Mutating a nanobody against a bacterial TetR-type protein

The target was a bacterial protein with a TetR-type helix-turn-helix domain, a feature typical of transcriptional regulators. The binder was a nanobody, numbered here sequentially along its chain rather than by an antibody scheme.

Target sequence: MVRDAEATRQRLLEAARDEFATYGIAGARVDRIAAAAQSNKAQIYHYFGNKDGLFDAVFDDMCRVTLDEVPIDATDLPEYAGRLFDSYRRRPWVQRIATWYRLERASTADLLPIVVASNTAKIEAISAAQRAGTLPDRFAPSVLLGLVLHLSGFWSSNTPEFDAAVDIASPDAQRRVVVDAVAALVS

Starting nanobody: QVQLVESGGGLVQAGGSLRLSCAASGSIGSIYVRGWYRQAPGKQRELVATILSLGLIIYADSVKGRFTISRDNAKNTVYLQMNSLKPEDTAVYYCRHLDVTRKTVTDYWGQGTQVTVSS

Here is the predicted structure of the unmutated complex.
């Protein structure tokens, strides 16, 4: 039945999400994913082709959720970054998987098409705001987007040394740092 | 290869409405960005509205609330409904399609359609 196939596909995506967040792309094992989803490796290959296709599907899914929850607002980039911080706090696997992607896939020729499409749209929104004079033009629109996105994840990539040094623990205070940093960036 | 055909431009009085169409043909991928840009005489081309294949929509501030982008997937066509038109909206309107695969990013532009809004 179509409903049963979609339920199986979704269980595989969730299990894969957790596996990739924990072990990365190279370290992830399809046999563990299949077991966690109460499925088998043949179903992974059926729906996703291979481990890379499964990773792409996981990445696509989390990008879609983030785009739906937090659409870019070029009229208020500080608050956009704050909302991204809120989303990353609710879904900590997003930044973990993005980090593994950067470490393991950055040198390949393969693209994640949803990332290209969404970045293109976001860059255009920023470019339009710069031309209208409502954002500074000190940075190219692509660079400004990159800086805003990086700052939005600031609290997601801590080391034990930084955690020991930082005196800001509450989520509200951490959010304020992100918002204020982006406000200073676009002032 | 993708080909884009814009239609629906013309002359209209201020306060009026026009609906632009951008029909895409050829090998259209499942992930794309499609949108409308405009260029007035002596000005740079600017974003009007864009829609991702996944549904995210972005408008330029100058058209927000007056223009609506939409699509018909069966016809591979994107529309721009332009209401409450102003003389400042006078421009050549271009359809853009950015087609994205794992291996390629390909940018396609239509030839443009003239929109003239008289006072």
């Amino acid at each position: 039945m179509v409903r049963d196939a979609e339920a199986t596909r979704q269980r595989l995506l969730e299990a894969a999400r957790d596996e990739f967040a924990t072990y990365g792309i190279a370290g992830a094992r399809v046999d563990r994913i299949a077991a966690a989803a109460q499925s088998n490796k043949a179903q992974i290959y059926h729906y996703f082709g291979n481990k890379d296709g499964l990773f792409d599907a996981v990445f696509d899914d989390m990008c879609r959720v983030t785009l739906d929850e937090v659409p870019i607002d070029a009229t208020d980039l500080p608050e956009y970054a704050g909302r991204l911080f809120d989303s990353y706090r609710r879904r900590p696997w997003v930044q973990r998987i993005a980090t593994w992607y950067r470490l393991e896939r950055a040198s390949t020729a393969d693209l994640l098409p949803i990332v290209v499409a969404s970045n293109t749209a976001k860059i255009e929104a920023i470019s339009a705001a710069q031309r209208a004079g409502t954002l500074p033009d000190r940075f190219a629109p692509s660079v400004l987007l990159g800086l805003v996105l990086h700052l939005s994840g600031f609290w997601s990539s801590n080391t034990p040394e930084f955690d020991a040094a930082v005196d800001i623990a509450s989520p509200d205070a951490q959010r304020r740092v992100v918002v204020d940093a982006v406000a200073a960036l676009v002032s | 290869q993708v080909q884009l055909v814009e239609s629906g431009g013309g002359l209209v009085q201020a306060g009026g409405s026009l609906r632009l169409s951008c029909a895409a043909s050829g090998s259209i991928g499942s992930i794309y960005v499609r949108g409308w840009y405009r260029q007035a005489p002596g000005k740079q081309r600017e974003l009007v509205a864009t829609i991702l294949s996944l549904g995210l929509i972005i408008y330029a501030d100058s058209v927000k609330g007056r223009f609506t982008i939409s699509r018909d997937n069966a016809k591979n066509t994107v529309y721009l409904q332009m209401n409450s038109l102003k003389p400042e909206d006078t421009a050549v309107y271009y359809c853009r399609h950015l087609d994205v695969t794992r291996k390629t990013v390909t940018d396609y532009w239509g030839q443009g359609t003239q929109v003239t809004v008289s006072s």

The site was mostly helical, centred on the target's Pro113 to Ala125, with a loop carrying Asp110 and Leu111 at one end. The nanobody covered it with all three binding loops (CDR1, CDR2 and CDR3) and part of its framework. Every structure and binding effect described here was computed, not measured. Each mutant was made from the current lead, the best design up to that point, and compared with it.

1. I31L with R96S was predicted to weaken binding greatly, and the starting design remained the lead. Ile31 in CDR1 had rested on the target's Pro113, while Arg96 in CDR3 had formed a salt bridge with the target's Glu124. Serine cannot supply that charge, but the mutant had no reliable pose to show which mutation mattered.

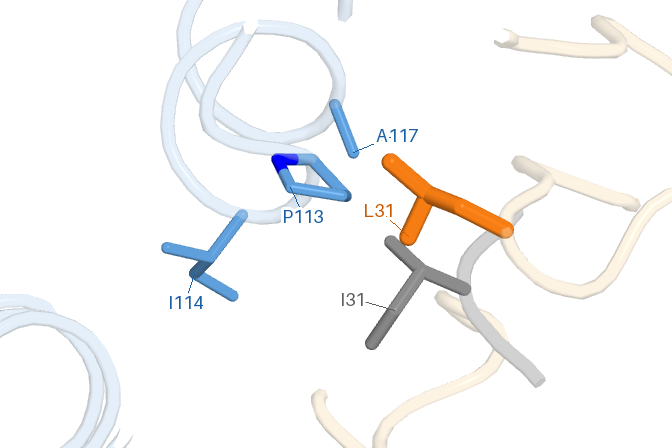
I31L beside the target's Pro113, Ile114 and Ala117, with the old side chain gray, the new one orange and target residues blue. The close-ups each come from a single predicted structure, whose polar contacts are dashed; only those that persist from model to model count as bonds in the text.

2. With L56M, the modelled interaction got stronger, and this mutant became the current lead. Leu56 in CDR2 had only grazed the target's Leu67 and Pro71. Methionine settled against Leu67, and the nanobody's Leu52 picked up the target's Ala121. The longer, more flexible side chain probably reached a hydrophobic surface that leucine could not fit as well.

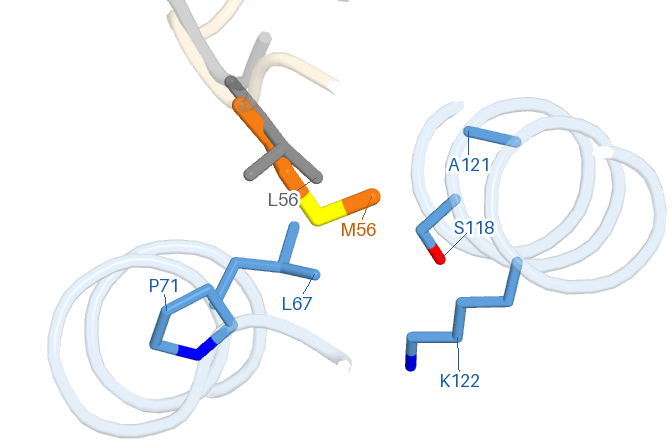
L56M with the target's Leu67, Pro71, Ser118, Ala121 and Lys122.

3. L54R plus V100I was predicted to be harmful and was dropped. In CDR2, Arg54 kept leucine's contact with the target's Ile114 and formed a salt bridge with Asp60, but it also brought a positive charge near Arg64. In CDR3, Ile100 added the target's Ala117 to valine's contacts with Pro113 and Val116. Charge repulsion or crowding may have outweighed these gains.

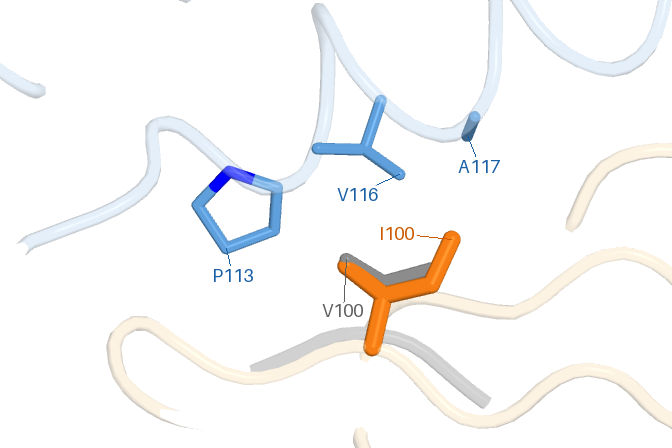
V100I with the target's Pro113, Val116 and Ala117.

4. Combining L52F and R102S made the modelled interaction much weaker. Leu52 in CDR2 had lain against the target's Ala117, Ser118 and Ala121. Arg102 in CDR3, though near the target's Arg105, had formed salt bridges with its Asp56 and Asp110 and a backbone hydrogen bond with Leu111. No dependable pose emerged, leaving added bulk and lost charge as plausible causes.

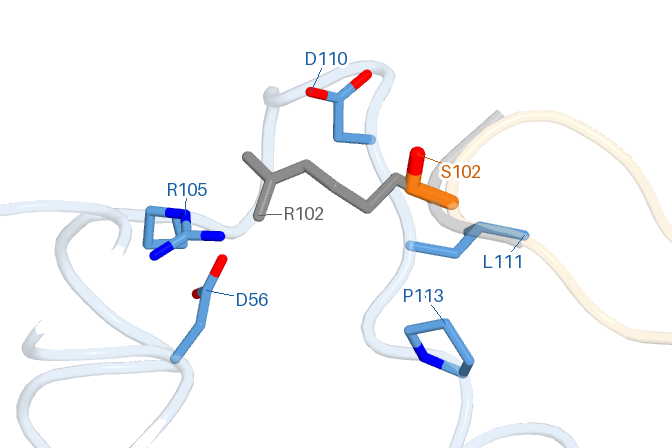
R102S with the target's Asp56, Arg105, Asp110, Leu111 and Pro113.

5. M56E together with R102H was predicted to be very harmful, and the mutant could not be placed with confidence. Glutamate put a charge where methionine had met the target's nonpolar Leu67. Histidine, shorter than arginine and mostly neutral, would be a poor partner for the target's Asp56 and Asp110. Either could explain the result.

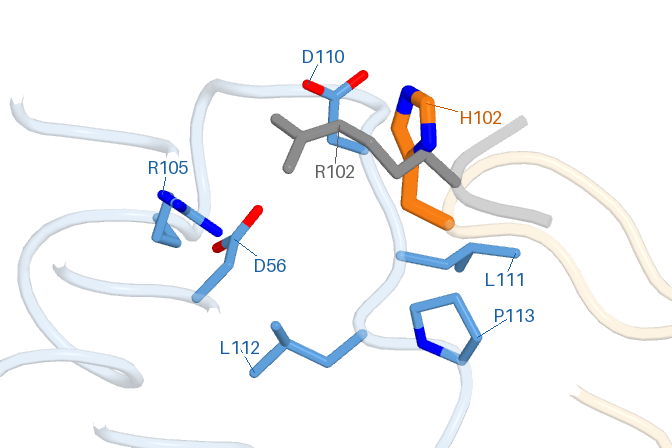
R102H laid onto the earlier design's pose, with the target's Asp56, Arg105, Asp110, Leu111, Leu112 and Pro113.

6. For L52Y and V100L, predicted binding weakened sharply, and the pose was uncertain. Both mutations enlarged side chains already touching the target's helix, Leu52 around Ala117 and Val100 at Pro113 and Val116. Like the earlier phenylalanine, tyrosine may have been too large for position 52, though neither ring was tried alone.

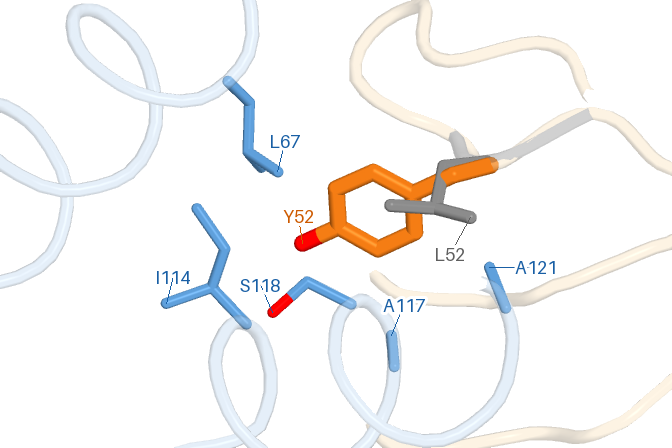
L52Y laid onto the earlier design's pose, with the target's Leu67, Ile114, Ala117, Ser118 and Ala121.

7. The CDR3 pair V100T and K103Y was predicted to do substantial harm. Threonine placed a hydroxyl where valine had faced the target's nonpolar Pro113 and Val116, and tyrosine removed the charge that had paired with Asp110. Without a trustworthy pose, these remained only possible explanations.

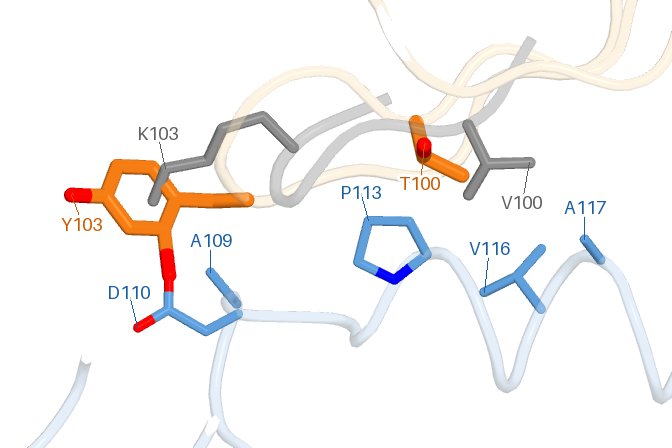
V100T and K103Y with the target's Ala109, Asp110, Pro113, Val116 and Ala117.

8. I58W with V105T gave a weaker modelled interaction, so the L56M design stayed in front. Ile58 in CDR2 had covered the target's Ala121 and Ala125, whereas the larger tryptophan kept only Ala125. The more polar Thr105 in CDR3 hardly reached the target's Val116, which valine had leaned on. Framework Tyr37 also lost its packing against the target's Glu124, suggesting a looser fit overall.

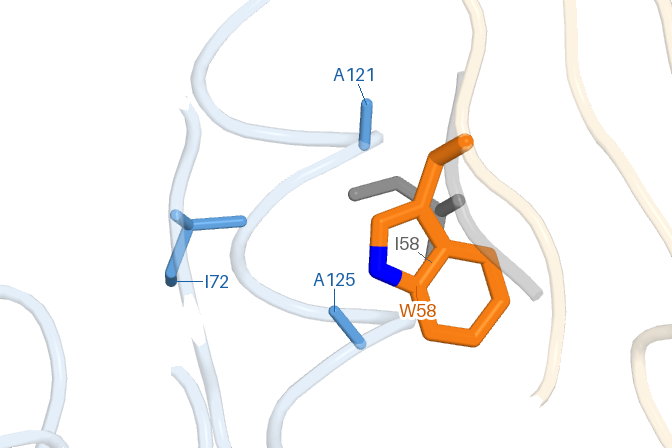
I58W with the target's Ile72, Ala121 and Ala125.

9. L52I and L54F together were predicted to strengthen binding, and both were carried forward. Ile52 touched the same target residues as leucine had. Phe54 kept the target's Ile114 and spread onto Arg64 and Leu67, although framework Leu47 lost contact with Ala128. The ring's broader coverage was the likelier source of the gain, but the pair was not separated.

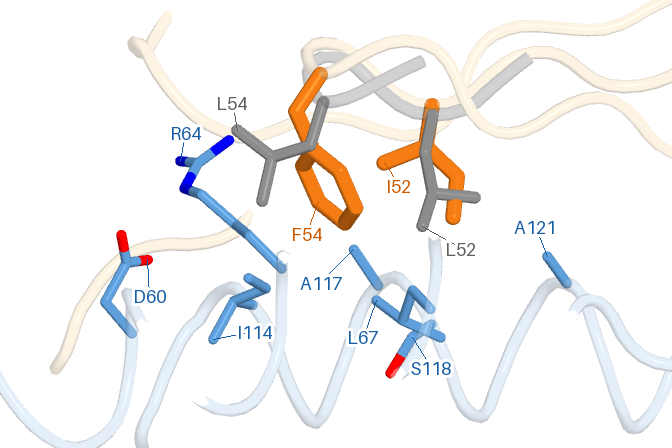
L52I and L54F with the target's Asp60, Arg64, Leu67, Ile114, Ala117, Ser118 and Ala121.

10. F54G plus K103R was predicted to weaken binding and was set aside. Arg103 preserved lysine's salt bridge with the target's Asp110. Glycine, lacking a side chain, lost Leu67 and only skimmed the target's Arg64, Asp68 and Ile114, so the missing ring was the more probable cause.

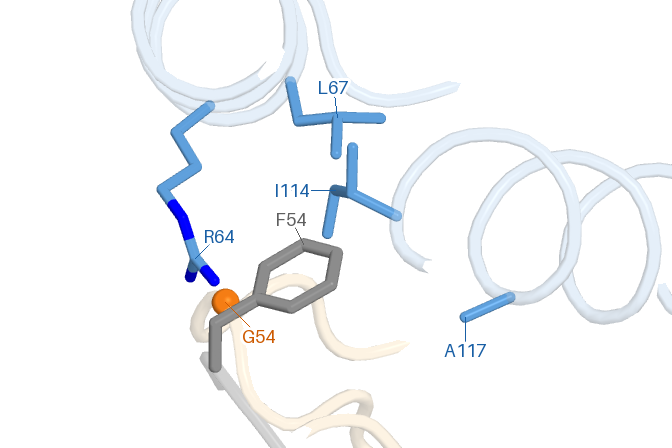
F54G with the target's Arg64, Leu67, Ile114 and Ala117.

11. The modelled interaction got weaker with V33I and T101N. In CDR1, Ile33 kept valine's contact with the target's Ala117 and added Thr120. In CDR3, Asn101 merely brushed the target's Leu111 and Pro113, as threonine had. These contacts did not account for the decline.

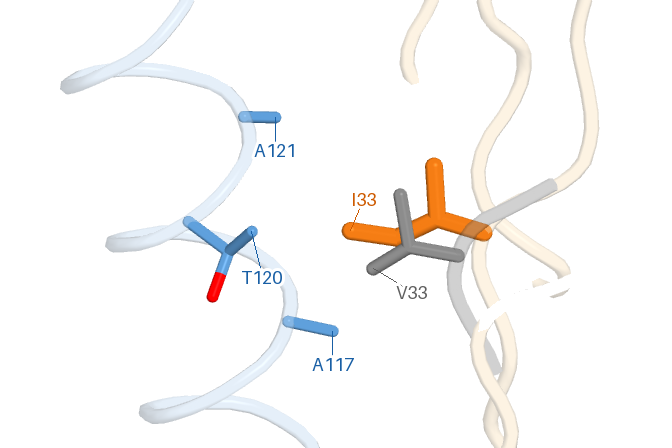
V33I with the target's Ala117, Thr120 and Ala121.

12. T101D alone was predicted to be harmful. Aspartate made the same glancing contacts with the target's Leu111 and Pro113, again offering no explanation. Since both aspartate and asparagine lack threonine's branch next to the backbone, Thr101 may have helped to shape CDR3.

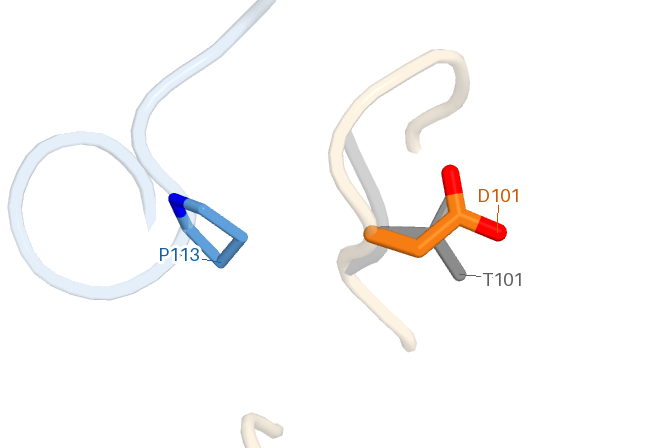
T101D beside the target's Pro113.

13. G29A with I52T was predicted to strengthen binding greatly, making this the current lead. Position 29 in CDR1 had no consistent target contact before or after. Thr52 gave up isoleucine's packing on the target's Ala117, Ser118 and Ala121, retaining only a light touch on the alanines. Its neighbours took over: Phe54 left the target's Arg64 and gained Ala117 and Ser118, and Met56 also reached Ser118. A smaller residue may have let CDR2 sit closer, though alanine could also have helped by stiffening CDR1.

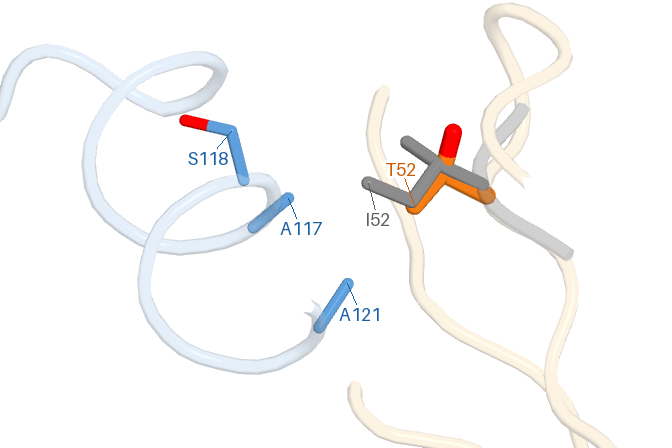
I52T with the target's Ala117, Ser118 and Ala121.

14. L98I and R102F, both in CDR3, left the modelled interaction far weaker. Ile98 withdrew from the target's Thr120. Phe102 lay against the target's Asp110 and Pro113 and kept the backbone hydrogen bond with Leu111, but the salt bridges were gone. The nanobody's Val33 and Val105 also lost Thr120 and Val116 respectively, while its Leu47 regained Ala128. As with serine and histidine at 102, the missing positive charge was a likely factor.

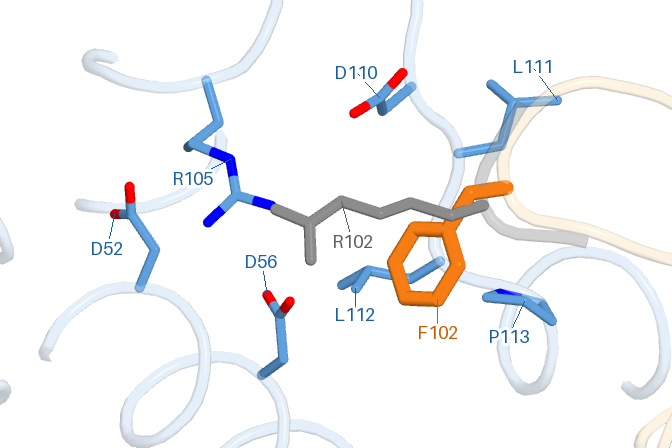
R102F with the target's Asp52, Asp56, Arg105, Asp110, Leu111, Leu112 and Pro113.

15. I31V plus F54Q was predicted to be harmful and was not kept. Val31 stayed on the target's Pro113 and added Ile114, but polar Gln54 held only Ile114, giving up Leu67, Ala117 and Ser118. The nanobody's Thr50 gained a hydrogen bond with the target's Glu124, while its Tyr37 and Met56 lost packing on Glu124 and Ser118 respectively. Reduced CDR2 coverage probably outweighed the additions.

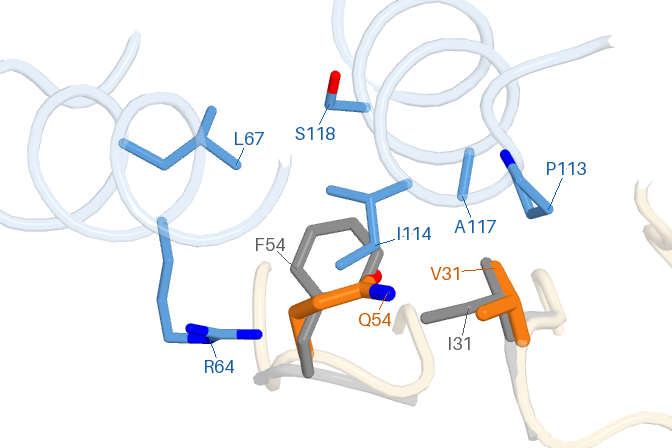
F54Q and I31V with the target's Arg64, Leu67, Pro113, Ile114, Ala117 and Ser118.

16. I31L with F54L was predicted to weaken binding severely, and the lead was unchanged. The nanobody took a different pose, with Leu31 on the target's Asp110 and Pro113, and Leu54 on Pro113 instead of the patch around Leu67. Earlier leads had carried Leu54, so the cause may have been Leu31, or the loss of the ring now that position 52 was smaller.

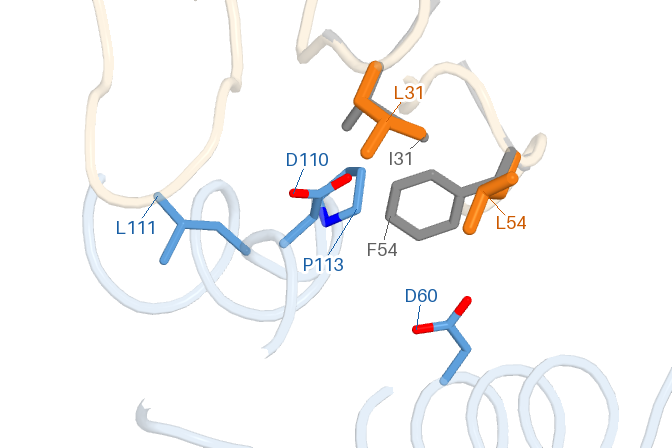
F54L and I31L, with the old binder laid onto the new pose, beside the target's Asp60, Asp110, Leu111 and Pro113.

The best design overall was mutant 13, carrying G29A, L52T, L54F and L56M relative to the start. Its predicted binding was much stronger than the starting nanobody's, and its interface was modelled with confidence.

Final nanobody: QVQLVESGGGLVQAGGSLRLSCAASGSIASIYVRGWYRQAPGKQRELVATITSFGMIIYADSVKGRFTISRDNAKNTVYLQMNSLKPEDTAVYYCRHLDVTRKTVTDYWGQGTQVTVSS

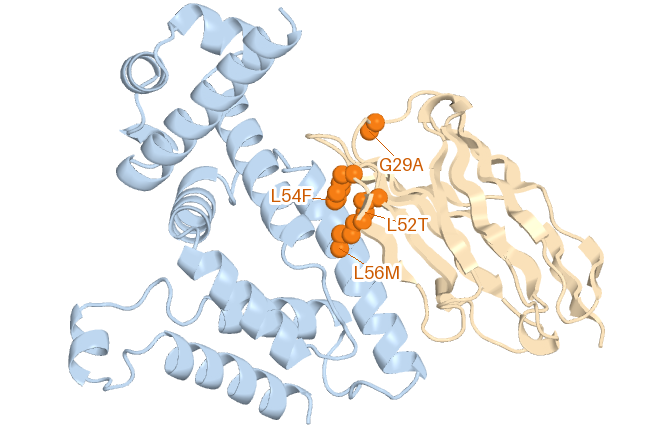
The whole final complex, with the target pale blue, the nanobody pale orange and side chains that differ from the start as orange spheres.

For this target, the predictions favored a close-fitting nonpolar surface with charge pairs at its ends. In CDR2, that meant an aromatic ring at 54 over the target's Leu67, Ile114, Ala117 and Ser118, a flexible methionine at 56 spanning Leu67 to Lys122, and a small residue at 52. The nanobody's Ile31, Val33, Ile58, Leu98, Val100 and Val105 covered the rest of the helix. Its Arg102 paired with the target's Asp56 and Asp110, its Lys103 with Asp110, and its Arg96 and Tyr37 held Glu124.

The predictions argued against large rings at binder positions 52 and 58, giving up Phe54 or Thr101, removing the positive charges in CDR3, and resizing or adding polarity to the aliphatic residues along the helix. Only L56M and T101D were tried alone, so the other preferences were inferred from paired mutations.